Mutations in an antibody Fv against a carrier domain-containing protein

The target was a carrier domain-containing protein from Alphaproteobacteria.

Target sequence: MATEPEIYAALKEIFADVFMRDDLELTPALTAKDVKGWDSFKQIEIIMASEERWGIKFNTRELDSLQSVGDLVKVIAAKTA

Starting Fv, with heavy (HC) and light (LC) chains each numbered sequentially: VH: QITLKESGPTLVKPTQTLTLTCTFSGFSLDDIYAFSSWIRQPPGKALEWLASIFANDGKEYNPSLKSRLTVTKDTSKNQVVLTMTNMDPVDTATYYCARIRVPGDAYWGQGTLVTVSS VL: DIQMTQSPSSLSTSVGDRVTITCRASQDIGKKLAWYQQKPGKAPKLLIYDASKLQSGVASRFSGSGSGTDFTFTISSLQPEDVATYFCQQNDSGHMTFGQGTKLEIK

Here is the predicted structure of the unmutated complex.
């Protein structure tokens, strides 16, 4: 069972690899508008890395509901419970 | 088995609008790990990316051509459509559709040569 | 957009020779680089992704290396069927960009 702090820490590593930056601070409110270069291609990379990291699979409904990093964390937490 | 086929006119007059359709077989446009792209190649020249469309209906366009391009999809027909306005002889090229699945799968159609001339 | 500069633009060598092609990105792209083979009249075929990972079904004589801005593609022992143009393509941005290509011929 992954806790939210553990999920944020792992997502920080995922975002660092995807964007090749180590200066991103992940907050629940962070959105694609807040991160330069977070386009649809980067979205696929984030989702795929998350699925690999936790051994989960997102469905389309879950992905369509994501507005922020906080939303992503909640879905990951729910799917790893 | 995944296949892609480009269809549309092979001869277009200057100023006309080009519409190309890519029809997929053996693949769902709902695959969240994949996206479809249009790429062209003028005879003897490098590949030039035009546009991409994603499962979530996200779209990316080549900035130098953005005002002339529209990409759409029809999931019921398993088709992706490219529209390019105001064609010019310099746009003569082979047009490919491609399906790219991250991280390392890429499937290309055979391409269709579009000639733009009077 | 990220520019990809590829060299050489053409190369003529013998069957059995080692072939080396280089690609330089205008900015750090990590390992987000692909190599394609394109034979005359055919669509490009993906050979290498993530700089060094061999696509399924691709012969082991093909390899890639590098990270950051400098990348190398190698054919360890050239075969007659390897006559083609080879392209690098960056995968760091959703705005795909390609190298100009290297035309490989056999003497």
């Amino acid at each position: 069972m992954a806790t939210e702090p553990e999920i944020y820490a792992a997502l920080k590593e995922i975002f660092a690899d995807v964007f090749m930056r180590d200066d991103l601070e992940l907050t629940p409110a962070l959105t694609a508008k807040d991160v330069k270069g977070w386009d649809s291609f980067k979205q696929i990379e984030i989702i795929m890395a998350s699925e690999e990291r936790w051994g989960i699979k997102f469905n389309t409904r879950e992905l369509d509901s994501l507005q922020s990093v906080g939303d992503l964390v909640k879905v990951i937490a729910a799917k790893t419970a | 088995q995944i296949t892609l086929k480009e269809s549309g006119p092979t001869l277009v007059k200057p100023t006309q609008t080009l519409t190309l359709t890519c029809t997929f077989s053996g693949f769902s446009l709902d695959d969240i790990y994949a996206f479809s792209s249009w790429i062209r190649q003028p005879p003897g020249k490098a590949l030039e990316w035009l546009a991409s469309i994603f499962a979530n209906d996200g779209k990316e366009y080549n900035p130098s051509l953005k005002s002339r391009l529209t990409v759409t999809k029809d999931t019921s027909k398993n088709q992706v459509v490219l529209t390019m306005t105001n064609m010019d002889p310099v746009d003569t090229a082979t047009y490919y559709c491609a399906r790219i699945r991250v991280p390392g799968d890429a499937y290309w159609g055979q391409g269709t040569l579009v000639t733009v001339s009077s | 957009d990220i520019q990809m500069t590829q060299s050489p633009s053409s190369l003529s060598t013998s069957v059995g020779d080692r072939v080396t092609i280089t690609c330089r990105a205008s900015q750090d792209i990590g390992k987000k680089l692909a190599w394609y083979q394109q034979k005359p009249g055919k669509a490009p075929k993906l050979l290498i992704y993530d700089a060094s990972k061999l696509q399924s079904g691709v012969a082991s004589r093909f390899s890639g290396s590098g990270s950051g801005t400098d990348f190398t593609f190698t054919i360890s022992s050239l075969q007659p069927e390897d006559v083609a143009t080879y392209f690098c393509q960056q995968n760091d941005s959703g705005h795909m960009t390609f190298g100009q290509g290297t035309k490989l011929e056999i003497k």

All structures and effects described here were computed from predicted interfaces, not measured.

The double mutant LC D92→Y, LC G94→A was predicted to stabilize the complex relative to the starting Fv. In CDR-L3, LC Y92 gave up the aspartate's salt bridge to target K42 but kept a backbone hydrogen bond to it, while meeting target M20 and hydrogen bonding to the backbone of target F19. LC A94 traded a backbone hydrogen bond to target D39 for packing against target F41. Added nonpolar contact probably outweighed the polar losses, although neither mutation was tested alone. This mutant became the reference, the design on which further mutants were built and judged.

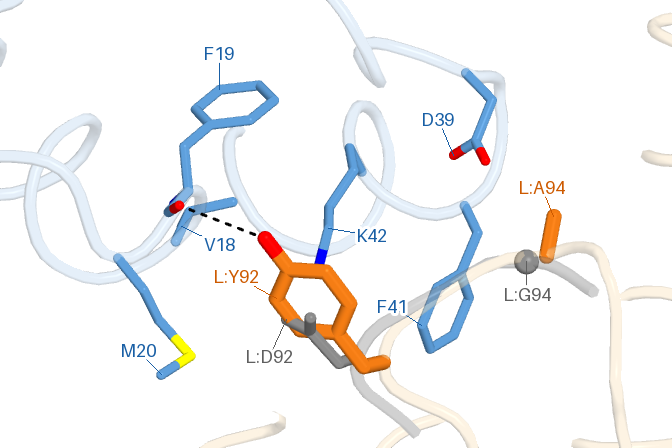
LC D92→Y and LC G94→A beside target F19, M20, D39, F41 and K42, with old side chains gray, new ones orange and target residues blue. Here and below, any dashes link polar atoms that lie close in one sampled model; only those that persist from model to model count as bonds in the text.

Combining HC G58→D with HC V102→F was predicted to improve binding. In CDR-H2, the aspartate formed a hydrogen bond with target S40, which glycine had hardly reached. In CDR-H3, phenylalanine retained the valine's contacts with target I44 and M48 and extended to F41 and E45, as suits a broad ring on a largely nonpolar helical face. Either could account for the gain, and both entered the reference.

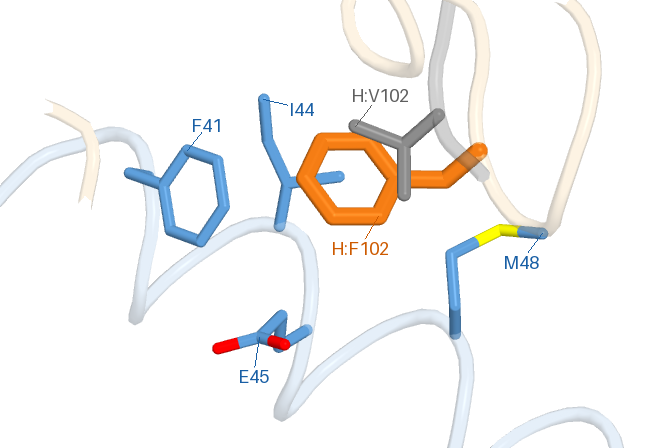
HC V102→F with target F41, I44, E45 and M48.

HC F54→V was predicted to destabilize the complex severely. The CDR-H2 phenylalanine had rested on target S40, F41 and I44. Valine may be too short to cover that surface, but the mutant could not be placed reliably on the target, so its contacts remained unknown.

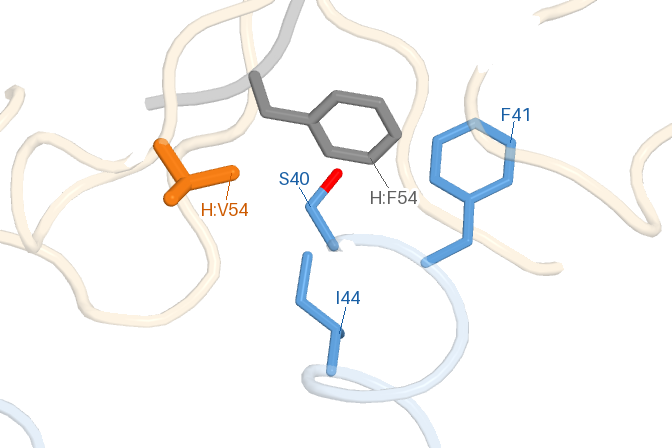
HC F54→V with target S40, F41 and I44.

In CDR-L1, LC K32→M was predicted to impair binding greatly. The lysine had formed a salt bridge with target E45 and hydrogen bonds to the backbone of target D17 and V18, whereas methionine simply lay against target M20. Those polar interactions apparently mattered more than any repulsion between the lysine and nearby target K42.

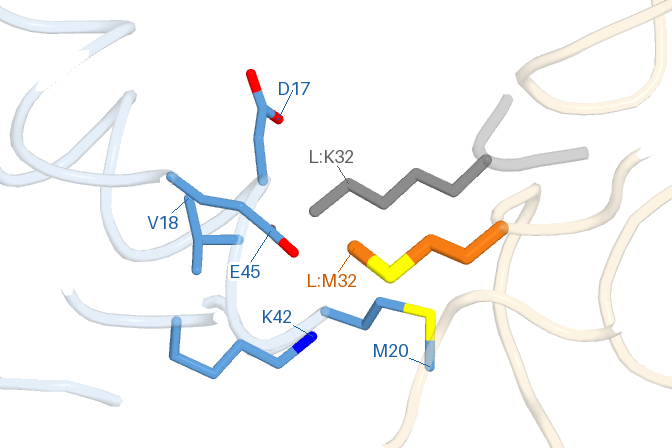
LC K32→M with target D17, V18, M20, K42 and E45.

The mutation LC D28→W, in the same loop, was predicted to destabilize the complex. Both side chains touched target M20, but in the mutant LC Y92 lost its contacts with target F19, and HC F102 no longer met target E45. The bulky indole may have shifted the overall fit without finding a new partner.

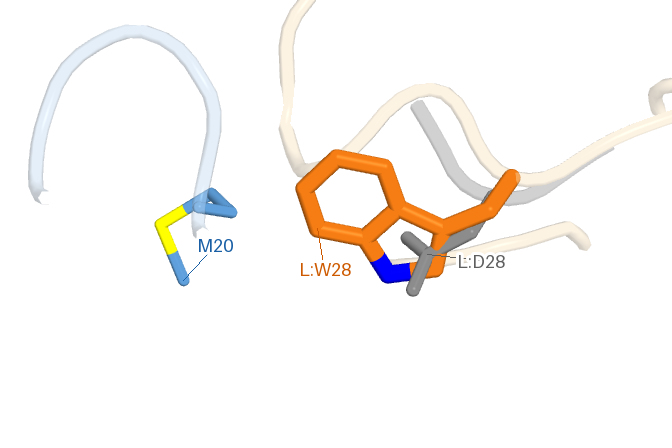
LC D28→W beside target M20, with the old binder superimposed on the new pose.

Together, LC K32→F and LC S93→Y were predicted to impair binding severely. LC F32 offered packing against target M20 in place of the lysine's salt bridge and hydrogen bonds. LC S93 had only grazed target F41, and the tyrosine found no consistent contact. The lost polar interactions were a likely cause, though this mutant alone could not separate the two effects.

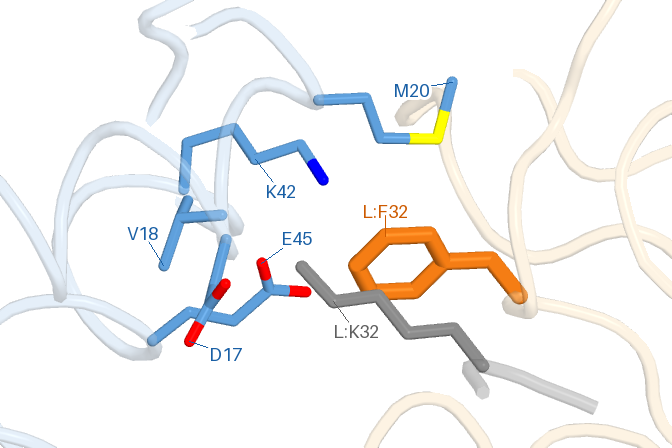
LC K32→F with target D17, V18, M20, K42 and E45.

Pairing LC D28→S with LC Y92→L left predicted binding essentially unchanged. The serine drew back from target M20, while the leucine kept contact with M20 and the backbone hydrogen bond to target K42 but lost the interactions with target F19. Elsewhere, HC Y33 reached target I47. The lost contacts seemed dispensable or compensated, and the reference was retained.

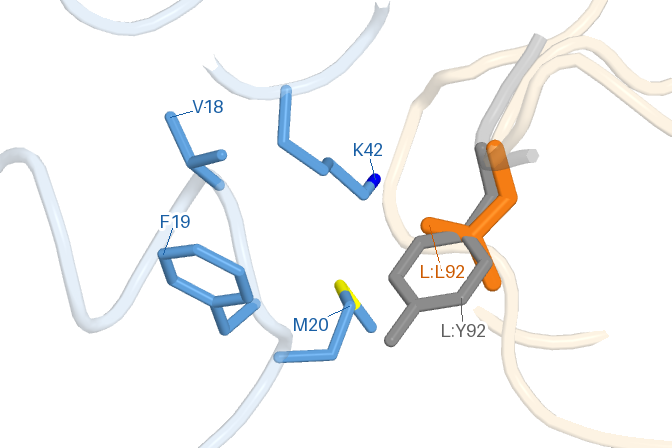
LC Y92→L with target V18, F19, M20 and K42.

HC P103→D was predicted neither to stabilize nor to destabilize the complex appreciably. Proline and aspartate alike only brushed target M48, suggesting that this CDR-H3 position lay far enough toward the rim to tolerate a charge. Some packing around target I44 and L63 was rearranged, and the mutation was not kept.

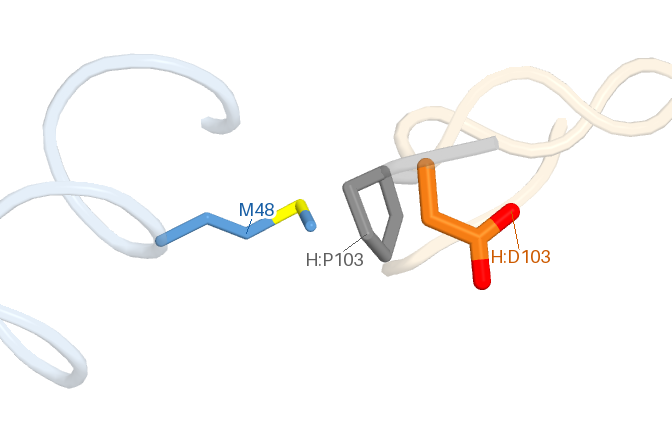
HC P103→D beside target M48.

The mutant carrying HC Y33→G and HC F54→Y was predicted to impair binding. In CDR-H1, glycine removed a ring that had lain against target M48 and E51, along with a hydrogen bond to E51. HC Y54 preserved the phenylalanine's contacts with target S40, F41 and I44. This pointed toward the loss of HC Y33, although a cost from the added hydroxyl could not be excluded.

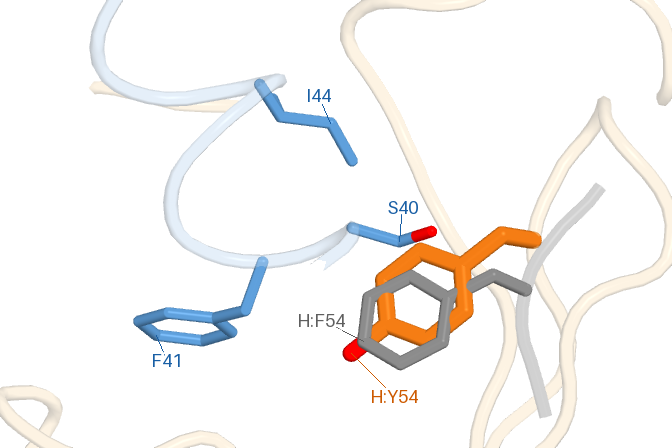
HC F54→Y with target S40, F41 and I44.

Adding a hydroxyl through HC F102→Y was predicted to destabilize the complex. Tyrosine formed a hydrogen bond with target E45 but no longer packed against target F41, I44 or M48. Satisfying the polar group appeared to draw the ring away from a more valuable hydrophobic patch.

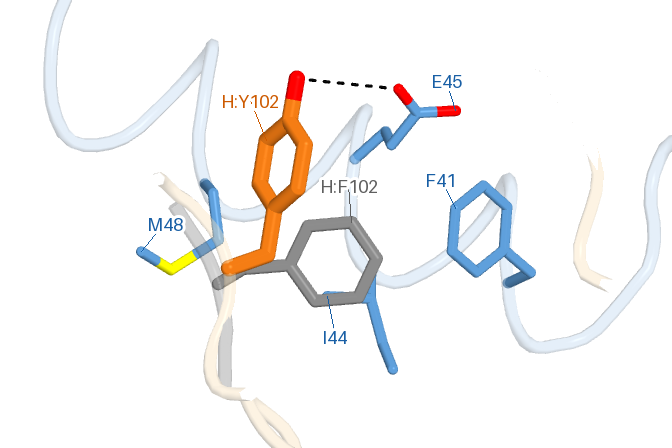
HC F102→Y with target F41, I44, E45 and M48.

In CDR-L3, LC S93→H with LC A94→G was predicted to impair binding. Histidine made only glancing contact with target D39 and F41, and glycine lacked the methyl group that had rested on F41. The hydrogen bond from HC N56 to target S40 also disappeared. Looser packing on target F41 was a plausible cause, but the two mutations were not separated.

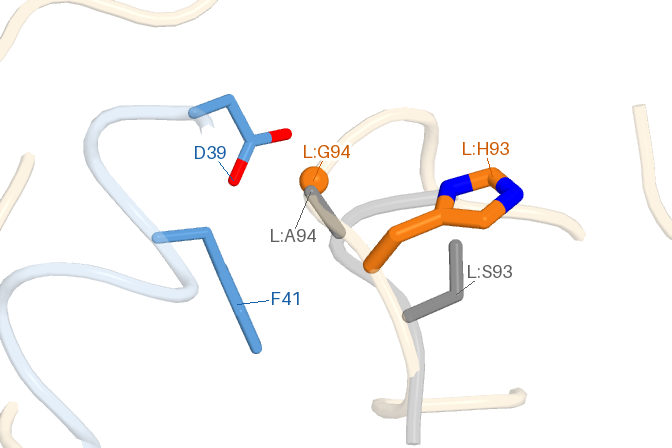
LC S93→H and LC A94→G with target D39 and F41.

The combination of HC F54→S and HC F102→V was predicted to destabilize the complex greatly. Both rings had covered target F41 and I44. Serine held no persistent contact, and valine merely skimmed target E45 and M48. HC F35 gained contact with target I44, but this was presumably too little to replace the aromatic packing.

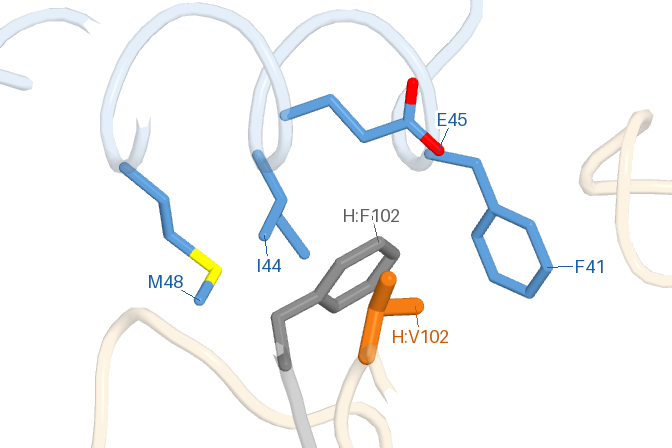
HC F102→V with target F41, I44, E45 and M48.

On its own, LC Y92→L was predicted to leave binding about the same. Leucine again preserved the packing on target M20 and the backbone hydrogen bond to target K42 while giving up target F19. The tyrosine's hydrogen bond therefore seemed to add little, and its disappearance was unlikely to explain other mutants by itself. The reference kept tyrosine.

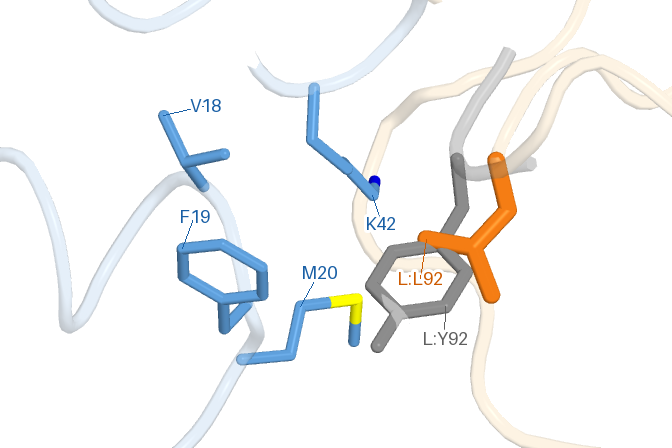
LC Y92→L beside target V18, F19, M20 and K42.

With HC I32→M and LC Y92→L together, the predicted stability of the complex hardly changed. The CDR-H1 methionine met target L63 just as isoleucine had, a conservative nonpolar exchange. LC L92 retained only the backbone hydrogen bond to target K42, while HC Y33 gained contact with target I47, perhaps offsetting the lost packing. Neither mutation was adopted.

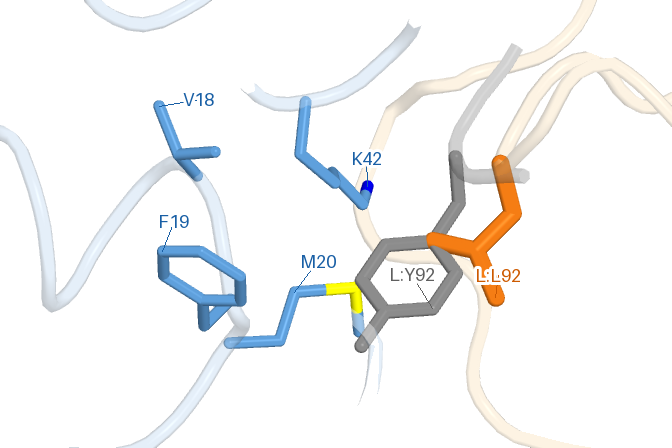
LC Y92→L near target V18, F19, M20 and K42.

The single mutation LC K32→F was predicted to impair binding. The ring lay against target D17 but could supply neither the salt bridge to target E45 nor the hydrogen bonds to the target backbone. As with methionine, the missing ammonium group was the likely cause. The penalty was smaller than with LC S93→Y also present, suggesting that the tyrosine had added a cost in that pair.

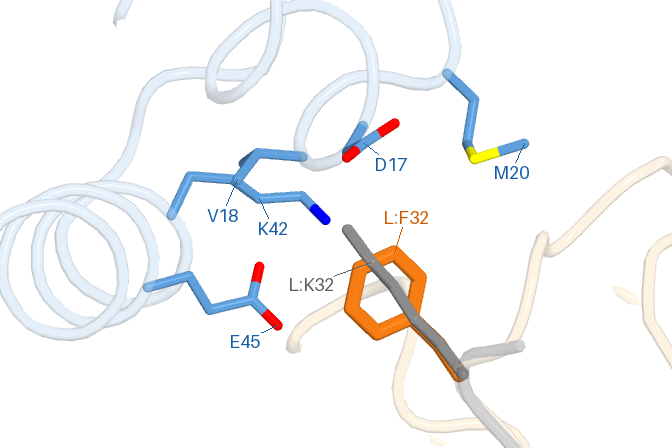
LC K32→F beside target D17, V18, M20, K42 and E45.

In CDR-H2, HC N56→L was predicted to improve binding. Asparagine had hydrogen bonded to target S40, whereas leucine packed against target T60 and L63. Target S40 gained a hydrogen-bonding partner in HC E60, which no longer sat close to the like charge of target D39. The benefit probably reflected both the new nonpolar contact and this polar rearrangement, and the mutation joined the reference.

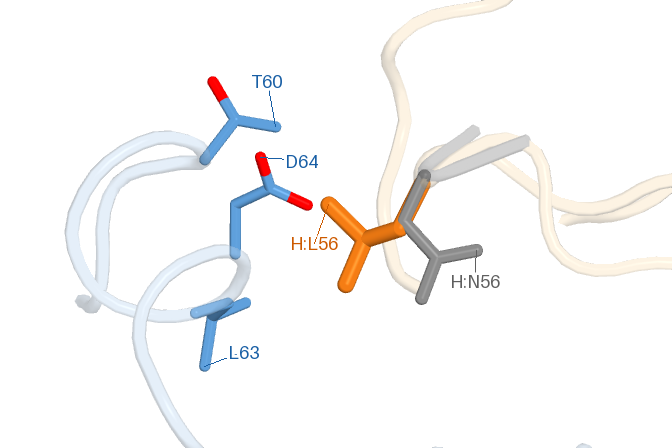
HC N56→L with target T60, L63 and D64, the old binder superimposed on the new pose.

The best design thus carried HC N56→L, G58→D and V102→F together with LC D92→Y and G94→A. Its interface was modelled with confidence, and it was predicted to bind far better than the starting Fv.

Final sequence: VH: QITLKESGPTLVKPTQTLTLTCTFSGFSLDDIYAFSSWIRQPPGKALEWLASIFALDDKEYNPSLKSRLTVTKDTSKNQVVLTMTNMDPVDTATYYCARIRFPGDAYWGQGTLVTVSS VL: DIQMTQSPSSLSTSVGDRVTITCRASQDIGKKLAWYQQKPGKAPKLLIYDASKLQSGVASRFSGSGSGTDFTFTISSLQPEDVATYFCQQNYSAHMTFGQGTKLEIK

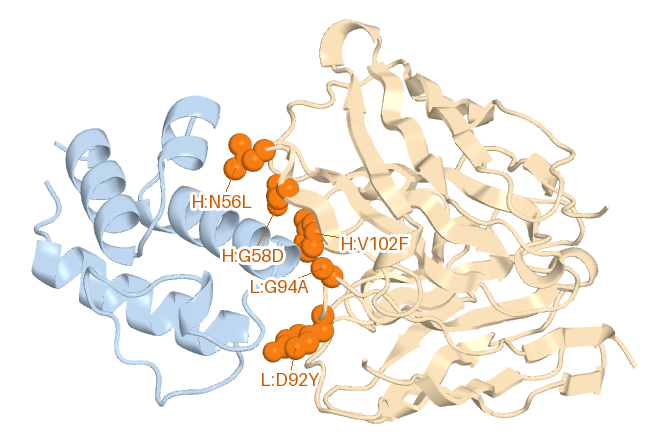
The whole final complex, with the target pale blue, the binder pale orange and side chains that differ from the start shown as orange spheres.

For this target, the predictions favored a hydrophobic center bordered by well-placed polar groups. Phenylalanines at HC 54 and HC 102 together covered target F41, I44 and M48, and lysine at LC 32 paired with target E45. Leucine at HC 56 extended the nonpolar contact to target T60 and L63. Support for HC Y33 near target E51, HC D58 near target S40 and LC A94 against target F41 came only from paired mutations. LC 92, beside target M20, accepted tyrosine or leucine, and HC 32 and HC 103 tolerated the replacements tried. The predictions disfavored shrinking the central rings, adding a hydroxyl at HC 102, replacing LC K32 with a nonpolar residue, and placing a bulky ring at LC 28 or, less certainly, LC 93.